# Recognizing a mixed polar and aromatic surface with a nanobody

A surface that mixes exposed tryptophans with charged side chains poses a double problem: a binder must cover the rings while compensating any charge it strips of water. The glyoxalase/bleomycin resistance protein/dioxygenase of Kineococcus radiotolerans presents such a site across its strands and loops. Every structure and binding verdict here comes from computation, not experiment.

Target: MTSPSSRGPPTMTMTTTVISVALPVADQDAALAFYTGVLGCELRHDVEVWPGVRMVEVVPPGSRVGLVLLPPDSPLPMAVRLGTSDADAAYERLAGTEGVVLHNEEVLRWDDVPPMFHFSDPDGNHLVYLEEPTTPDDDG

Starting nanobody: EVQLVESGGGLVQTGDSLRLSCAASGSIFSISTSAWFRQAPGKQRELVARVTSAGITAYADFAKVRFTISRDTAKQTVYLQMSSLRPEDTAVYYCAVFPDLHGYWGQGTQVTVSS

Predicted complex (target, then binder):
């Protein structure tokens, strides 16, 4: 019934999660109605994060990954947001990877946000690594 | 911390041009939409122009013909070139960046257009 790994933990160099995916939408109200009414997503956020800048996030039931619904011209990043346990390690690995374009010279650190950096994959898709906050009580 | 410093405002006459500049203390403009907003006395702050990290621009209707947003990422500077200024353009103009869900604002620079 439980299916834990039968081996001891493998030696892993990095873990990566998906936090959210931004999707371009022509009309945020129409998109919200589609995602909640047709796809059964739950509304997580519908907030004006800055004057004239609306962020809509929905979550499919049973998923932790958010879908961020943004106009194509939104000032918020149209990006896939990835979580990491170690932003410095992720940055260094990508800096040594051909075809990756780092958009920051270093991991950005501010008081109010997790450490993060932006990059493009070899096809030019925009991604952000964010260091997930560590909390002592995540597992209960 | 990231800081944004606007300059280039001042008192001008109807029909004049001005170029506003916004300098950043960090490597921000390559990863963030940059925008100019303005706030006239007694009005809400409104978008003037923005440019995404990919270089895609958008303008408010009043700005489409007369104003141009541009940036120089090597200098970490964003510009607003304003031409054919009118008294209704009188406002404090603010530079802003949006690297994720949070925005950072400059202190603002006053533009006053006399008739």
């Amino acid at each position: 019934m439980t299916s834990p790994s039968s081996r001891g933990p493998p030696t892993m160099t990095m873990t990566t999660t998906v936090i959210s995916v931004a999707l371009p939408v022509a009309d945020q109200d129409a998109a919200l109605a589609f995602y909640t009414g047709v796809l059964g997503c739950e509304l997580r956020h519908d907030v004006e994060v800055w004057p004239g800048v609306r962020m809509v996030e929905v979550v499919p039931p049973g998923s932790r990954v958010g879908l961020v619904l943004l106009p194509p011209d939104s000032p918020l990043p149209m990006a896939v947001r990835l979580g990491t346990s170690d932003a410095d390690a992720a940055y260094e690995r990508l800096a040594g990877t051909e075809g990756v374009v780092l958009h920051n010279e270093e991991v950005l650190r501010w008081d109010d946000v997790p450490p993060m950096f932006h990059f493009s994959d070899p096809d030019g898709n925009h991604l952000v690594y964010l260091e997930e906050p560590t909390t002592p009580d995540d597992d209960g | 911390e990231v800081q944004l410093v606007e300059s280039g405002g001042g008192l001008v006459q109807t029909g004049d041009s001005l170029r506003l500049s916004c300098a950043a203390s960090g490597s921000i403009f390559s990863i963030s939409t940059s925008a100019w907003f303005r706030q006239a006395p007694g009005k809400q702050r409104e978008l003037v122009a923005r440019v995404t990290s990919a270089g895609i621009t958008a303008y408010a209707d009043f700005a489409k013909v007369r104003f141009t947003i541009s940036r120089d990422t090597a200098k970490q500077t964003v510009y607003l070139q304003m031409s054919s200024l009118r008294p209704e353009d009188t406002a404090v103009y603010y530079c802003a960046v949006f690297p994720d869900l949070h925005g950072y604002w400059g202190q603002g620079t006053q533009v006053t257009v006399s008739s």

Numbering runs sequentially along each chain, without an antibody scheme. Mutations are all in the binder, and each variant is built on and compared with the incumbent, the best design so far.

## 1. A58S and D100G

Combining A58S with D100G is computed to be unfavorable, and no reliable pose emerges. In the starting design, CDR3 residue D100 forms a salt bridge with target R81 and lies against target M116. Glycine can supply neither the charge nor the bulk. A58, in CDR2, has no lasting contact to lose.

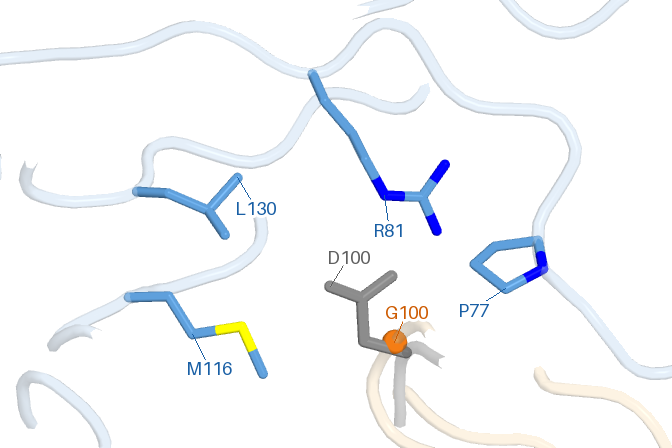
D100G near target R81 and M116, with the old side chain gray, the new orange and target residues blue. Each close-up shows one of several predicted models, with close polar atoms joined by dashes; a bond that most other predictions lack is treated as absent in the text.

## 2. S30W and D100I

With S30W and D100I, computed binding goes down and the docking becomes uncertain. S30, in CDR1, only grazes target H103. Isoleucine could in principle suit the target's M116, but it offers R81 no countercharge.

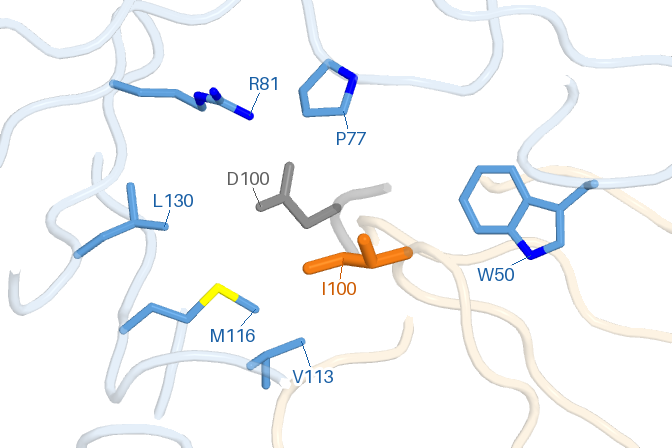
D100I among target P77, R81 and M116.

## 3. D100R and Y104N

D100R with Y104N is predicted to diminish binding, again without a dependable pose. Arginine would confront target R81 with a like charge, while asparagine removes the CDR3 ring that rests on target W110. Either could be responsible.

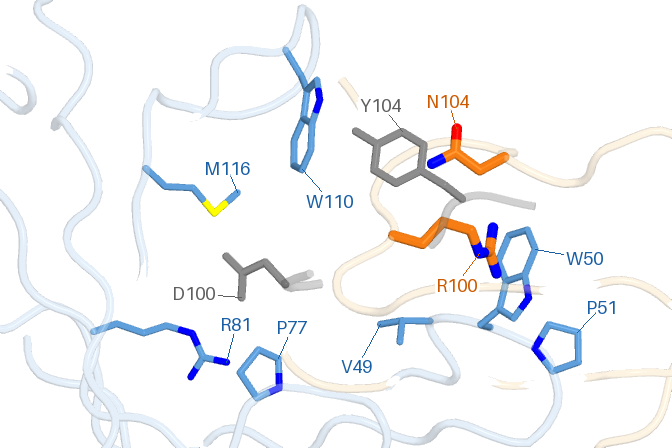
D100R and Y104N laid onto the earlier pose, near target R81 and W110.

## 4. S30Q and D100F

The pair S30Q and D100F is computed to be unfavorable, leaving the binder's placement unresolved. Phenylalanine can stack against arginine, but here it apparently cannot replace the ion pair with target R81, although the peripheral glutamine may also contribute.

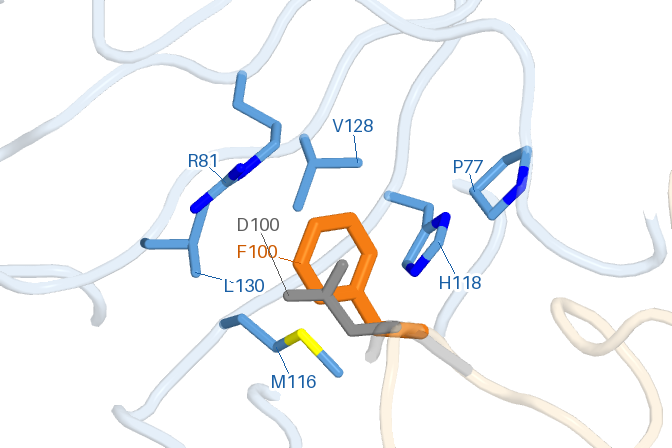
D100F beside target R81, M116 and H118.

## 5. T33K and S53V

Computed binding goes down with T33K and S53V, and no trustworthy complex forms. T33, in CDR1, sits against target P75 and hydrogen-bonds to its backbone; CDR2 residue S53 has no regular partner. A long, charged lysine may fit poorly against the proline.

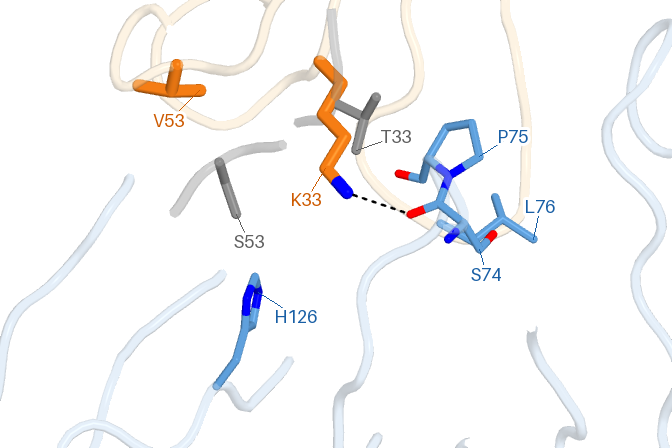
T33K and S53V with target S74, P75, L76 and H126.

## 6. R50A and D100S

R50A plus D100S is predicted to diminish binding, with the pose in doubt. Both remove salt bridges: CDR2 residue R50 pairs with target D73, and D100 with target R81. Each variant lacking the acid at position 100 has failed to dock convincingly, which implicates that charge, though none changes it alone.

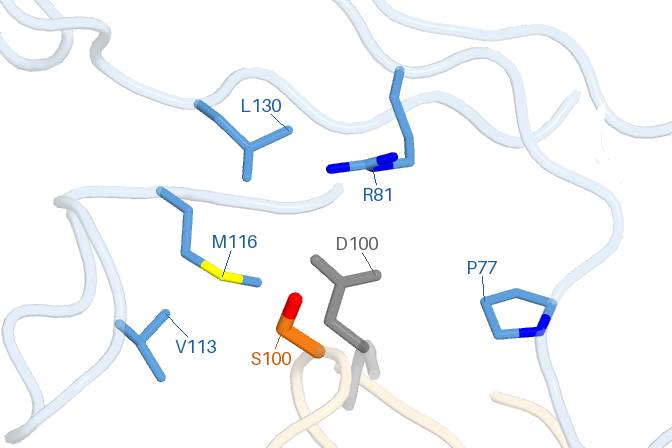
D100S near target P77, R81 and M116.

## 7. T33L and L101F

T33L and L101F leave computed binding essentially unchanged. Leucine gives up the hydrogen bond to target P75 and only brushes that residue and W50. In CDR3, F101 keeps leucine's contacts with target M55 and L76 and extends to V68 and R81. The gain and loss may cancel.

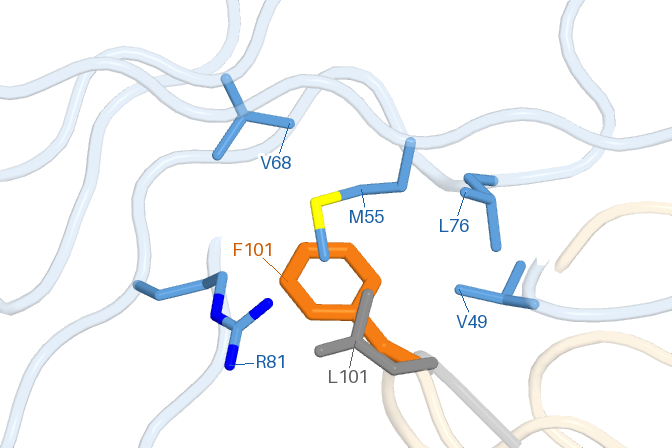
L101F among target M55, V68, L76 and R81.

## 8. T33F and Y104T

Predicted binding holds about level with T33F and Y104T. F33 trades the hydrogen bond for packing against both W50 and P75 of the target, and the smaller T104 still reaches target W110. Neither the original hydroxyl nor the original ring seems indispensable.

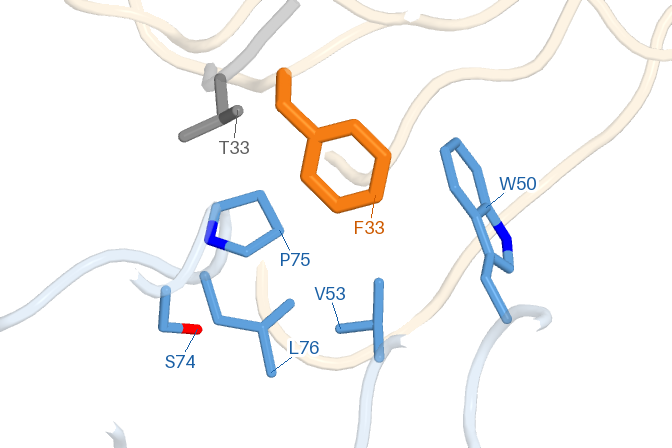
T33F beside target W50 and P75.

## 9. F98I and H102K

The CDR3 mutations F98I and H102K are predicted to boost binding greatly, and this variant becomes the incumbent. F98 lies on target W50 and P75; I98 keeps W50 and engages V49 and L76 instead. K102 merely skims target D112, much as histidine skimmed V113.

Binder Q3, L4 and V97 replace V2 on target W110, while P99 loses its backbone hydrogen bond to target H118. The branched isoleucine may seat the loop better among nonpolar side chains, but its effect cannot be separated from the lysine's.

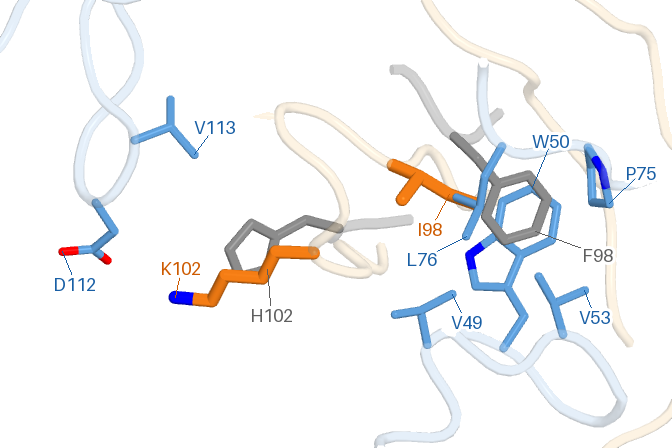
F98I and H102K with target V49, W50, L76 and D112.

## 10. T52N and P99M

T52N with P99M is computed to be unfavorable. In a shifted pose, CDR2 residue N52 hydrogen-bonds to the backbone of target P72 and S74, where threonine had no stable contact. But M99 hardly reaches target W110, against which proline sat along with V113, and binder Q3, L4 and I28 also leave that tryptophan. Uncovering it plausibly outweighs the new bonds.

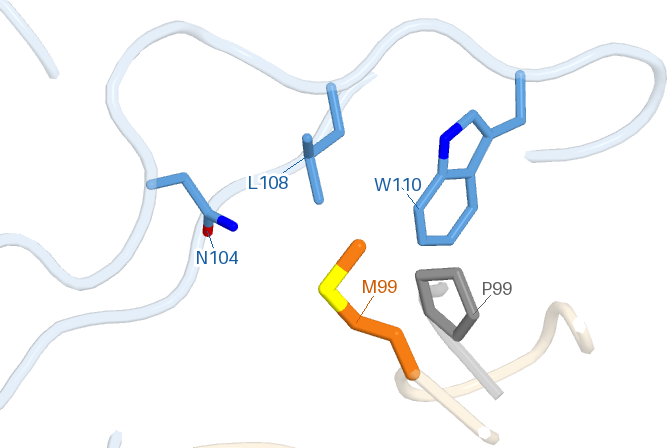
P99M near target N104, L108 and W110, with the old binder laid onto the new pose.

## 11. G26R and S30Y

Computed binding falls sharply with the CDR1 mutations G26R and S30Y. R26 gains a salt bridge to target D111, and Y30 spreads over target H103, N104 and E105, with a backbone hydrogen bond to N104 replacing serine's bond to H103. Binder Q3 and L4 leave target W110, but V2 and I31 arrive. These contacts do not explain so large a decline.

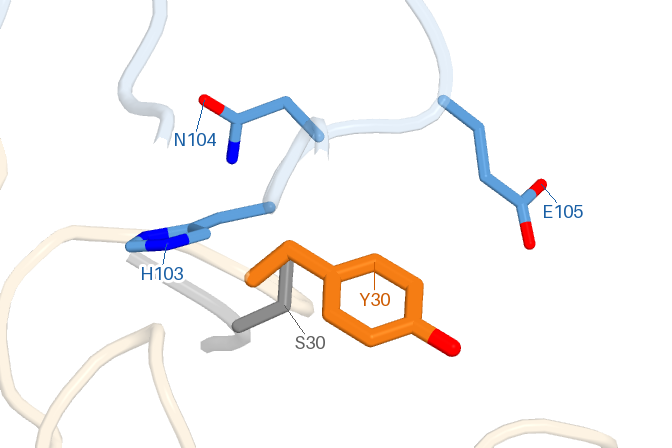
S30Y along target H103, N104 and E105.

## 12. S27H and K102F

S27H and K102F together are computed to be strongly unfavorable. Like serine, H27 stays at the fringe, near target E105 and L108. F102 finds no steady partner, and binder I98 loses target V49. Removing a positive charge near the acidic target D112 may matter, though the lysine's contact was faint.

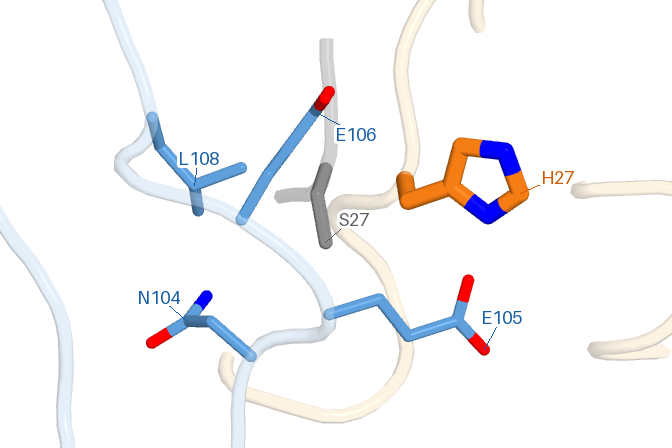
S27H near target E105 and L108.

## 13. I31Y and R50G

I31Y with R50G is predicted to boost binding, and both are carried forward. The pose shifts: CDR1 residue Y31 lies on target N104 and L108, whereas isoleucine met H103, N104 and H118. In the outgoing incumbent, R50 touches target P75 but no longer bridges to D73, so glycine sacrifices no ion pair. The vacated space may be what lets framework L47 reach target P75 and framework R45 reach target P51.

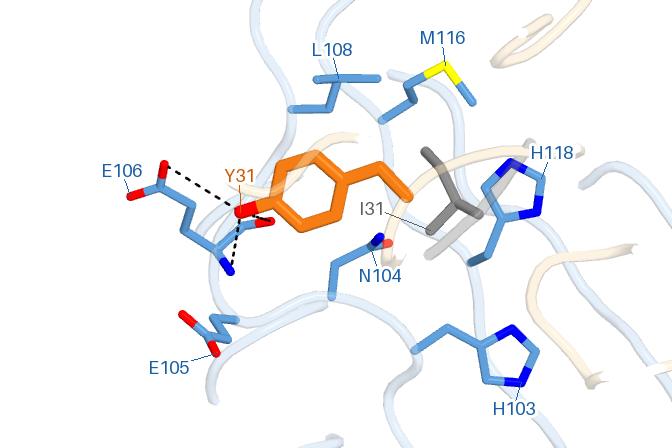
I31Y with target H103, N104, L108 and H118.

## 14. G50E and G103Y

G50E and G103Y send computed binding steeply down. E50 makes only glancing contacts around target P75, and CDR3 residue Y103 reaches target V49, where glycine just brushed W50. The binder moves, and its R45 and L47 lose target P51 and P75. An unpaired acid by a nonpolar patch, or bulk replacing a flexible glycine, could account for this.

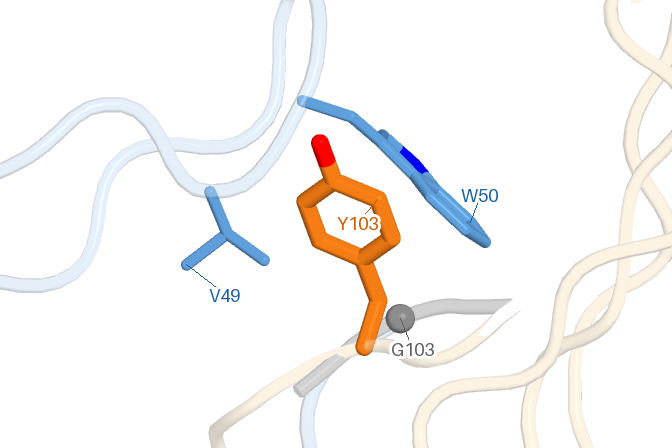
G103Y beside target V49 and W50.

## 15. A35P and A54I

A35P with A54I is predicted to diminish binding markedly. At the end of CDR1, proline preserves alanine's contact with target W50, while CDR2 residue I54 loses even alanine's light touch on target H103 and H126. The pose shifts, breaking binder S53's hydrogen bond to target H103. Proline lacks an amide hydrogen and may disturb the binder's strand.

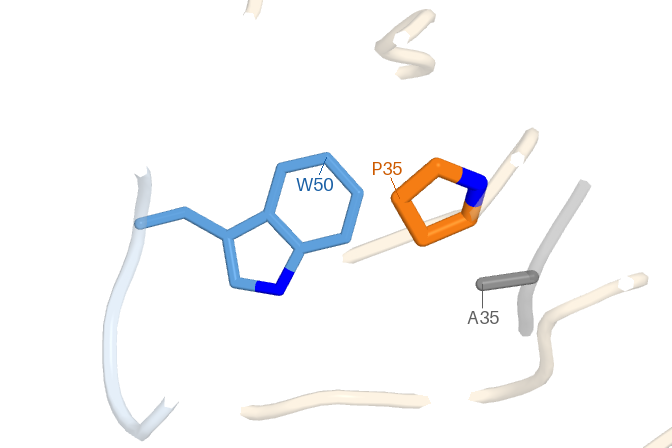
A35P against target W50.

## 16. T33S and L101V

Computed binding goes up with T33S and L101V, giving a new incumbent. As the pose adjusts, S33 restores the hydrogen bond to the target's P75 backbone, which threonine had lost by this stage. Binder position 101 leaves target M55 for V49 and makes a backbone hydrogen bond to target W50. Binder Y31 now lies on the target's V101 and H103. The smaller side chains may let polar groups approach more closely.

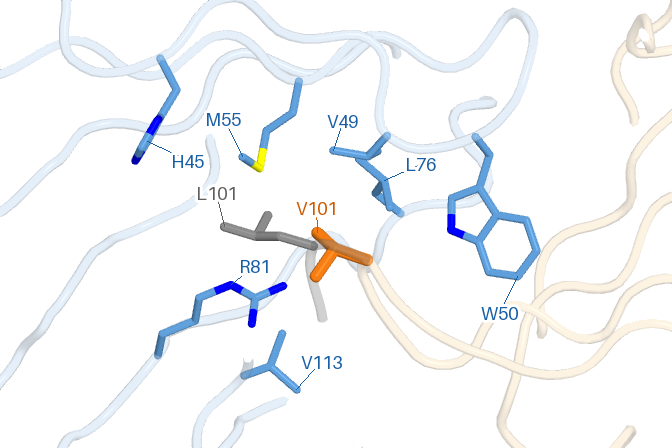
L101V among target V49, W50 and M55.

## 17. P99Y and D100E

The neighboring mutations P99Y and D100E are computed to be unfavorable. Y99 extends proline's contact with target W110 to L108, V113 and M116, and the pose shifts. E100 retains the salt bridge to target R81 but loses aspartate's hydrogen bonds to target W50 and H118 and its packing on M116. Charge alone seems insufficient: side-chain length, or the proline's hold on the loop, probably matters too.

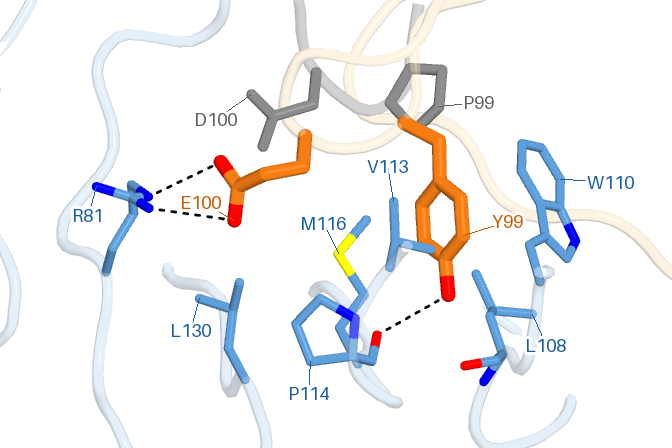
P99Y and D100E near target R81, W110 and M116, with the old binder laid onto the new pose.

## 18. S27N and K102W

S27N plus K102W is predicted to diminish binding. N27 adds a backbone hydrogen bond to target E105, which serine only grazed. W102 rests on target W110 and V113, just as lysine now does. The contacts leave the decline unexplained, though both aromatic replacements for K102 discard a charge near the target's acidic D111 and D112.

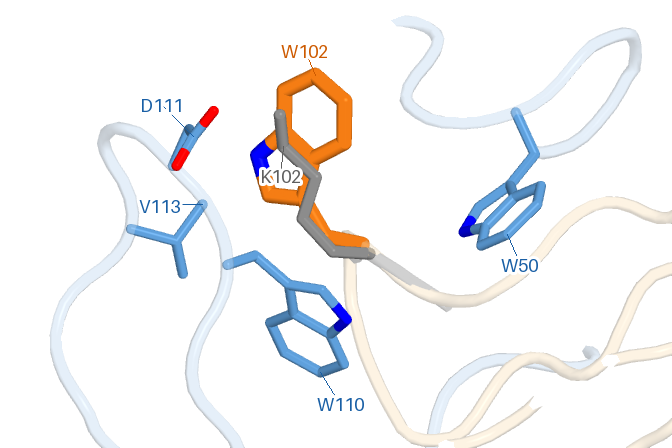
K102W with target W110, D111 and V113.

## What the target asks of a binder

Variant 16 is the best design, carrying I31Y, T33S, R50G, F98I, L101V and H102K. Its modelled interface is confident and its predicted binding far exceeds the starting design's.

Final sequence: EVQLVESGGGLVQTGDSLRLSCAASGSIFSYSSSAWFRQAPGKQRELVAGVTSAGITAYADFAKVRFTISRDTAKQTVYLQMSSLRPEDTAVYYCAVIPDVKGYWGQGTQVTVSS

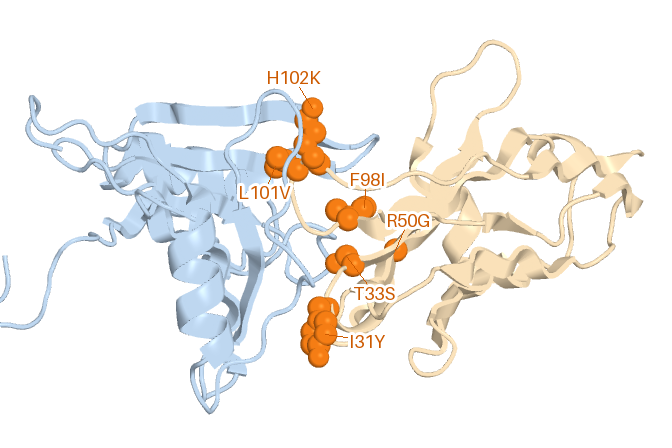
The final complex, with the target pale blue, the binder pale orange and mutated side chains as orange spheres.

The predictions favor a CDR3 anchored by D100, a short acid that pairs with target R81 and hydrogen-bonds to H118. Around it, compact nonpolar I98 and V101 meet target W50, P75 and V49, supported by framework F37, R45 and W105 around target W50 and P51. Binder P99, K102 and Y104 cover target W110, with lysine preferred to an aromatic at 102.

Outside CDR3, they favor a small hydroxyl at 33 for the target's P75 backbone, tyrosine at 31 against target H103, and glycine at 50. They disfavor replacing D100 or P99, enlarging S30, and introducing lysine at 33, proline at 35, an acid at 50 or bulk at 103. Because every mutation came with a partner, these preferences remain inferences.